# Designing a minibinder against dihydrofolate reductase

The target, dihydrofolate reductase from Leptotrichiaceae: MLKIIVATGKNREIGKDNKLLWHLPEDLKHFKNLTKNSTVIMGYNTYLSIGRPLPNRKNIVICDKDIEIEGVIIYNDLKKCLSENTDAYIIGGQSIYEQTLDYVSELHISYIDKAYEDADTYFPEYEDKFKLKYSEKKTGFEYRVYEKME

The starting binder, 70 residues long: MDAFMRRYRRLARRAPHPPPIMADSMEEFRELYREYHHALRRGSSHHEIEELRREILAILEVMEDLLFGL

The target site includes helical residues Pro25, Leu28, Lys29, Ser49 and Ile50, along with loop residues Lys19, Leu20, His23, Gly51 and Arg52. The binder meets it mainly through its second and third helices. All structures and binding effects described here are computed predictions, not laboratory measurements.

1. Binder Leu70, the last residue, rests against target Leu28 and Leu54, and its backbone hydrogen-bonds to Arg57. What does L70F do?

Prediction: Predicted binding is essentially unchanged, so Leu70 stays. The ring keeps those contacts and adds target Phe31 and Ile50, with no evident benefit.

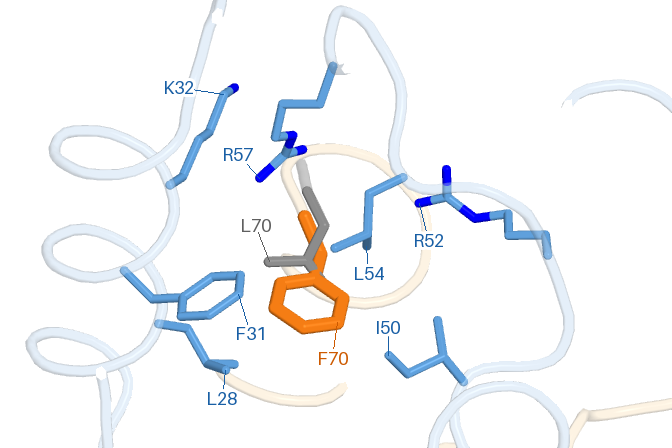
L70F near target Leu28, Phe31, Ile50 and Leu54, with the old side chain gray, the new one orange and target residues blue. Here and below, any dashes link polar atoms that lie close in one sampled model; only those that persist from model to model count as bonds in the text.

2. Binder Ser25 grazes target His23, while Val62, in the third helix, sits against target His23, Pro25 and Leu28. How does S25A+V62T fare?

Prediction: It ranks lower and is dropped. Ala25 makes no lasting contact, and Thr62 keeps only target Leu28. A hydroxyl may suit this largely nonpolar patch poorly, though the two edits cannot be separated.

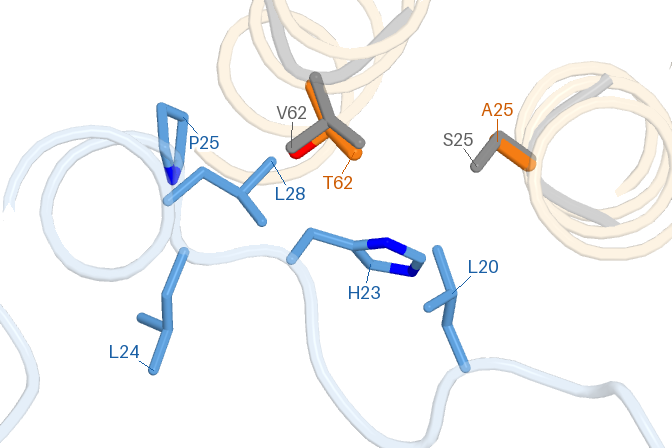
S25A+V62T with target His23, Pro25 and Leu28.

3. Binder Ile21, in the second helix, touches target Leu20 and Ser49 and shares a backbone hydrogen bond with the latter. What follows from I21Y?

Prediction: Predicted binding is improved, and the edit is carried forward. Tyr21 retains these interactions and reaches target Ile50, while binder Asp24 gains a hydrogen bond to target His23. A broad aromatic ring probably covers this surface better.

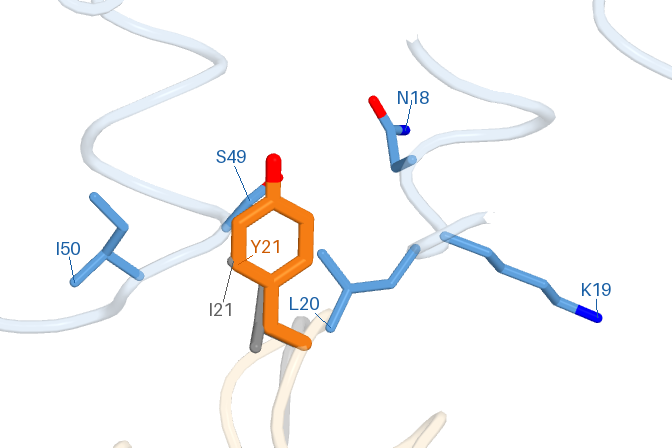
I21Y beside target Leu20, Ser49 and Ile50.

4. Binder Glu28, in the second helix, leans on target His23, as does Val62, which also meets target Pro25 and Leu28. What is the effect of E28S+V62S?

Prediction: The predicted effect is strongly negative, and neither edit is kept. The binder cannot be placed reliably, leaving no contacts to interpret. Loss of valine's nonpolar bulk is a plausible cause, but E28S may contribute.

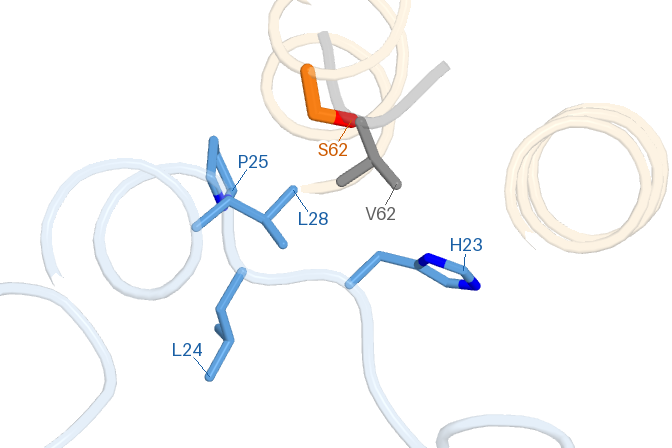
V62S with target His23, Leu24, Pro25 and Leu28.

5. Binder Pro19, in a loop, lies against target Ile50 and Gly51. How does P19F compare with the best design so far?

Prediction: It ranks lower, so proline stays. Phe19 meets target Arg52 instead, binder Pro20 and Tyr21 lose their packing against target Ser49, and binder Asp24 trades its bond to target His23 for a salt bridge with Lys19. Proline's rigidity may hold this segment in position.

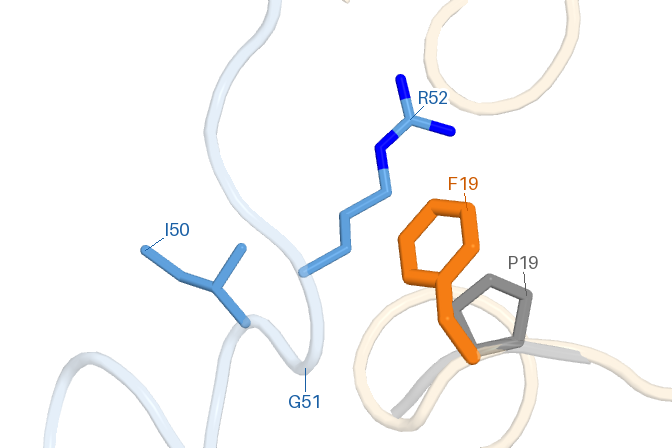
P19F near target Ile50, Gly51 and Arg52, with the old binder laid onto the new pose.

6. Binder Asp24, in the second helix, touches target Lys19 and hydrogen-bonds to His23. What does D24Q do?

Prediction: The ranking is about the same, and the edit is not adopted. Gln24 contacts target Lys19 and Leu20 and bonds to the Leu20 backbone, while binder Glu28 now bonds to target His23. The two polar arrangements seem roughly equivalent.

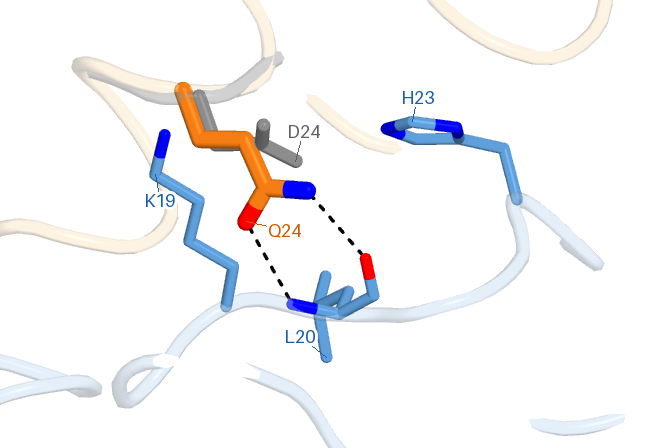
D24Q beside target Lys19, Leu20 and His23.

7. Binder Leu66, in the third helix, hydrogen-bonds through its backbone to target Arg52. What happens with L66A?

Prediction: Predicted binding is sharply reduced, and leucine stays. No dependable bound arrangement emerges. The backbone bond does not explain this, since alanine could make it too; leucine's bulk may support the binder's fold or the seating of this helix.

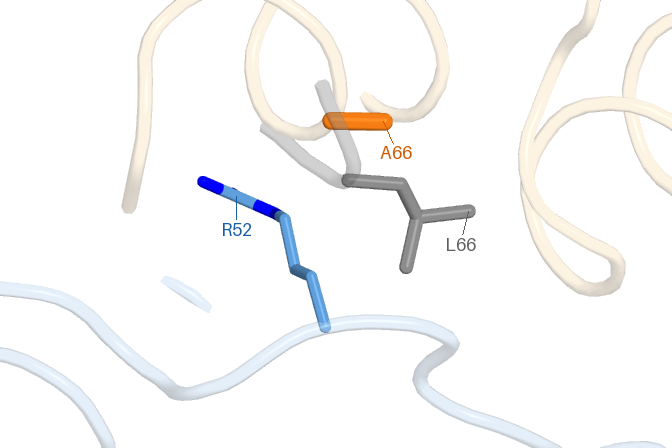
L66A with target Arg52.

8. Next along the binder, Leu67 only brushes target Arg52. How does L67Q fare?

Prediction: It is predicted to weaken binding and is discarded. Gln67 brushes the same residue, so the contacts offer no explanation. Leucine may matter for packing within the binder.

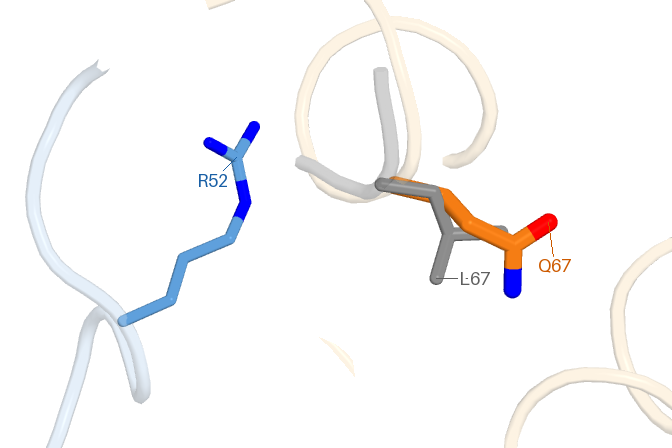
L67Q near target Arg52.

9. Binder Phe68, late in the third helix, also has marginal contact with target Arg52. What does F68H change?

Prediction: Predicted binding is about the same, and Phe68 remains. His68 skims target Arg52 and Pro55. Among other shifts, the backbone bond to Arg52 passes from binder Leu66 to Leu67. Position 68 appears peripheral.

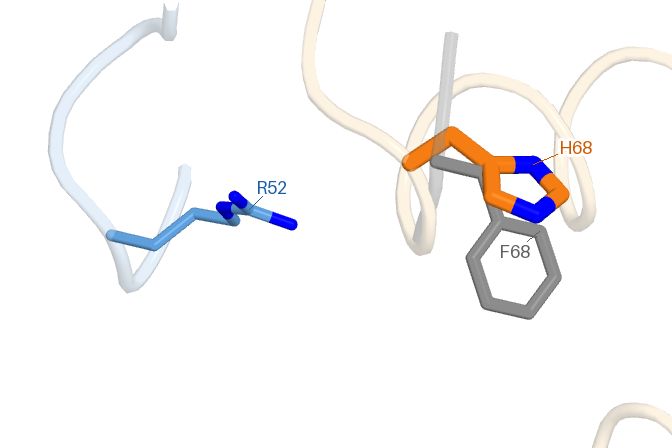
F68H near target Arg52.

10. Binder Val62 sits against target His23, Pro25 and Leu28. What is the effect of V62L, which adds one carbon?

Prediction: The design ranks far lower, and valine stays. The model finds no convincing placement for the binder. Because leucine is also nonpolar, the likely problem is size or shape: this spot seems to fit valine closely.

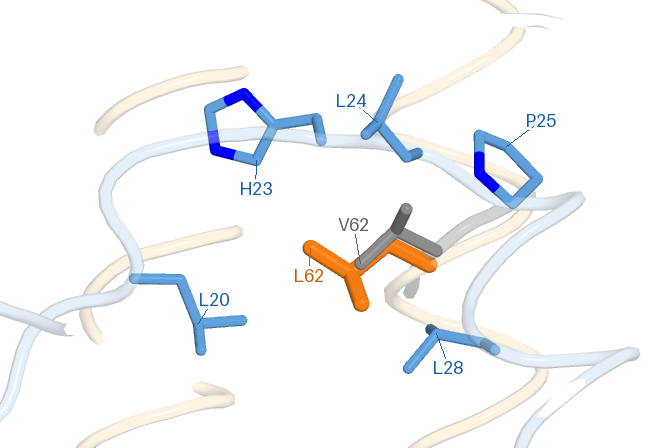
V62L among target His23, Leu24, Pro25 and Leu28.

11. Binder Asp65, in the third helix, touches target Leu28. How does D65I compare with the best design so far?

Prediction: The predicted effect is positive, and the edit is kept. Ile65 spans target Pro25, Leu28 and Lys29, although binder Leu70 loses contact with Leu28. A hydrocarbon side chain probably suits proline, leucine and the nonpolar stem of lysine better than a carboxylate does.

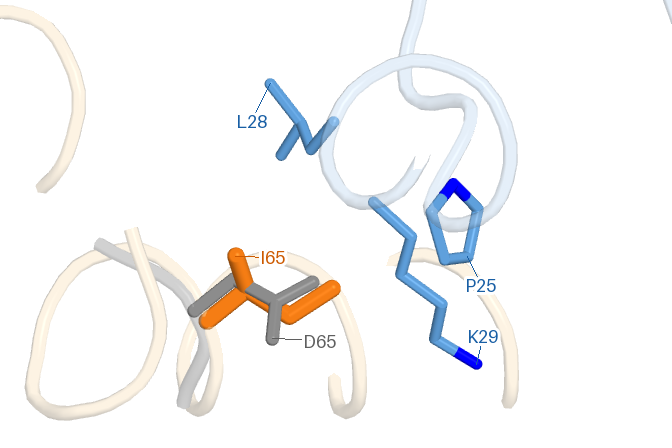
D65I beside target Pro25, Leu28 and Lys29.

12. Binder Asp24 contacts target Lys19 and bonds to His23, which binder Glu28 also touches. What follows from D24S+E28R?

Prediction: The pair is predicted to strengthen binding, and both edits are carried forward. Ser24 still touches target Lys19 and Arg28 touches target His23, but the hydrogen bond is gone. Binder Tyr21, Val62 and Leu66 gain target Lys19, Leu24 and Leu28, respectively, while binder Pro20 loses target Leu48. Replacing two acidic side chains may let the helices settle better; neither edit can be credited alone.

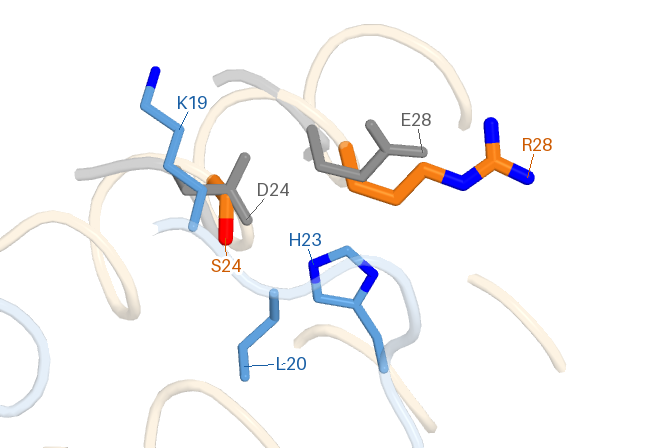
D24S+E28R with target Lys19, Leu20 and His23.

13. Binder Ile65 covers target Pro25, Leu28 and Lys29, while Phe68 grazes target Arg52. What does I65V+F68H do?

Prediction: Predicted binding is reduced, and the pair is dropped. Val65 reaches only target Leu28, His68 stays marginal, and binder Leu66 loses its interactions with target Leu28 and Arg52. Since F68H alone is neutral on the earlier design in round 9, the shorter side chain at 65 is the likelier cause.

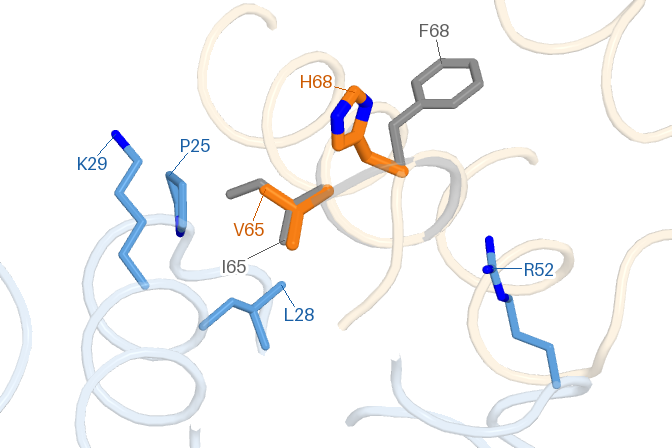
I65V+F68H with target Pro25, Leu28, Lys29 and Arg52.

14. In the binder's second helix, Pro20 meets target Asn18 and Ser49, and Tyr21 meets target Lys19, Leu20, Ser49 and Ile50. How does P20R+Y21W fare?

Prediction: It ranks about level with the best design so far, which stands. Arg20 adds target Leu48 and a hydrogen bond to Asn45, while Trp21 keeps all of tyrosine's partners except Lys19. Binder Val62 and Leu66 lose some packing, so gains and losses may cancel.

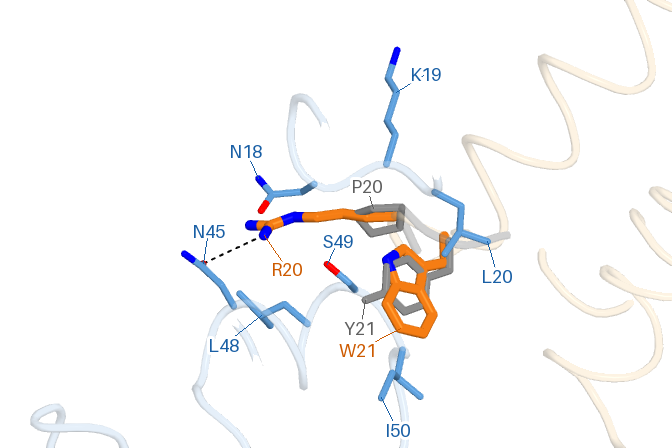
P20R+Y21W near target Asn18, Leu20, Asn45, Leu48 and Ser49.

15. Binder Pro19 rests on target Ile50 and Gly51, and Tyr21 covers target Lys19, Leu20, Ser49 and Ile50. What happens with P19G+Y21R?

Prediction: Predicted binding is greatly reduced, and both edits are discarded. Gly19 has no stable contact. Arg21 loses target Lys19 and still hydrogen-bonds to Ser49, but no longer backbone to backbone. A looser loop and the missing aromatic ring could both contribute.

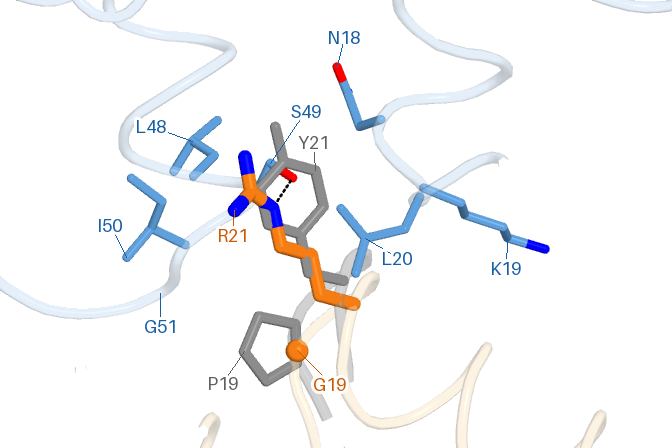
P19G+Y21R near target Leu20, Ser49, Ile50 and Gly51.

16. Binder Tyr21 lies across target Lys19, Leu20, Ser49 and Ile50. What is the effect of Y21F, which removes its hydroxyl?

Prediction: Predicted binding is effectively unchanged, and tyrosine stays. Phe21 keeps the same contacts and the backbone bond to target Ser49, suggesting that the ring matters more than the hydroxyl.

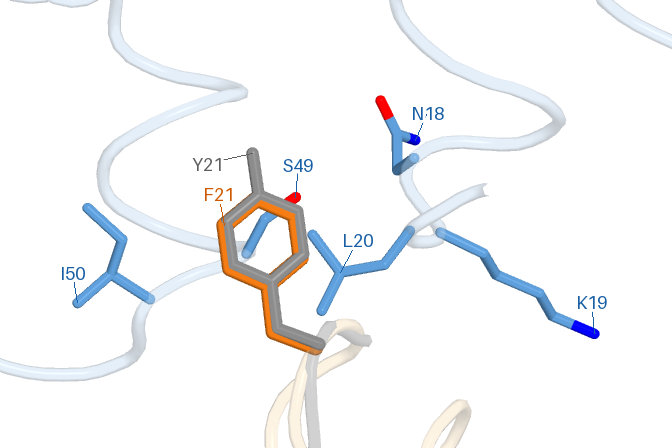
Y21F beside target Lys19, Leu20, Ser49 and Ile50.

The best design overall carries I21Y+D24S+E28R+D65I. It ranks far higher than the start, and its interface is predicted with confidence.

Its sequence: MDAFMRRYRRLARRAPHPPPYMASSMERFRELYREYHHALRRGSSHHEIEELRREILAILEVMEILLFGL

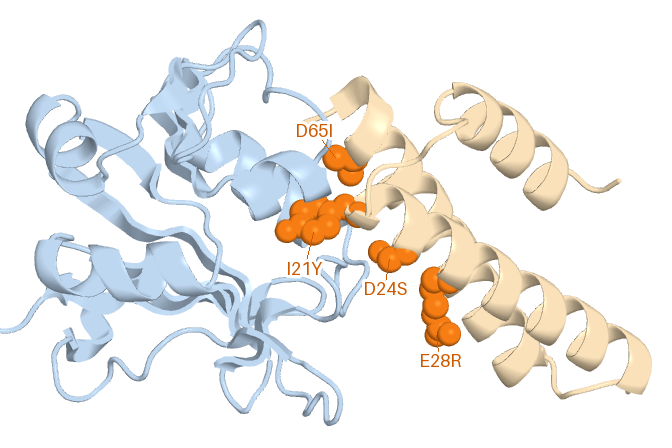
The final complex, with the target pale blue, the binder pale orange and side chains that differ from the start as orange spheres.

For this target, the predictions favor close packing in two regions. Around target Leu20, Ser49 and Ile50, they favor an aromatic ring at binder position 21, tyrosine or phenylalanine alike, with its backbone bonded to target Ser49 and proline at binder position 19. Around target Pro25 and Leu28, they favor valine at binder position 62 and isoleucine at 65, supported by leucines at 66 and 67. Binder Ser24 and Arg28, as a pair, are preferred to the original acids near target Lys19 and His23.

The predictions argue against enlarging binder position 62, and probably against making it polar. They also disfavor replacing binder Pro19, putting aspartate or probably valine at 65, trimming Leu66, or placing glutamine at 67. Binder positions 68 and 70 tolerate the substitutions tried, and extra contacts alone do not ensure better predicted binding.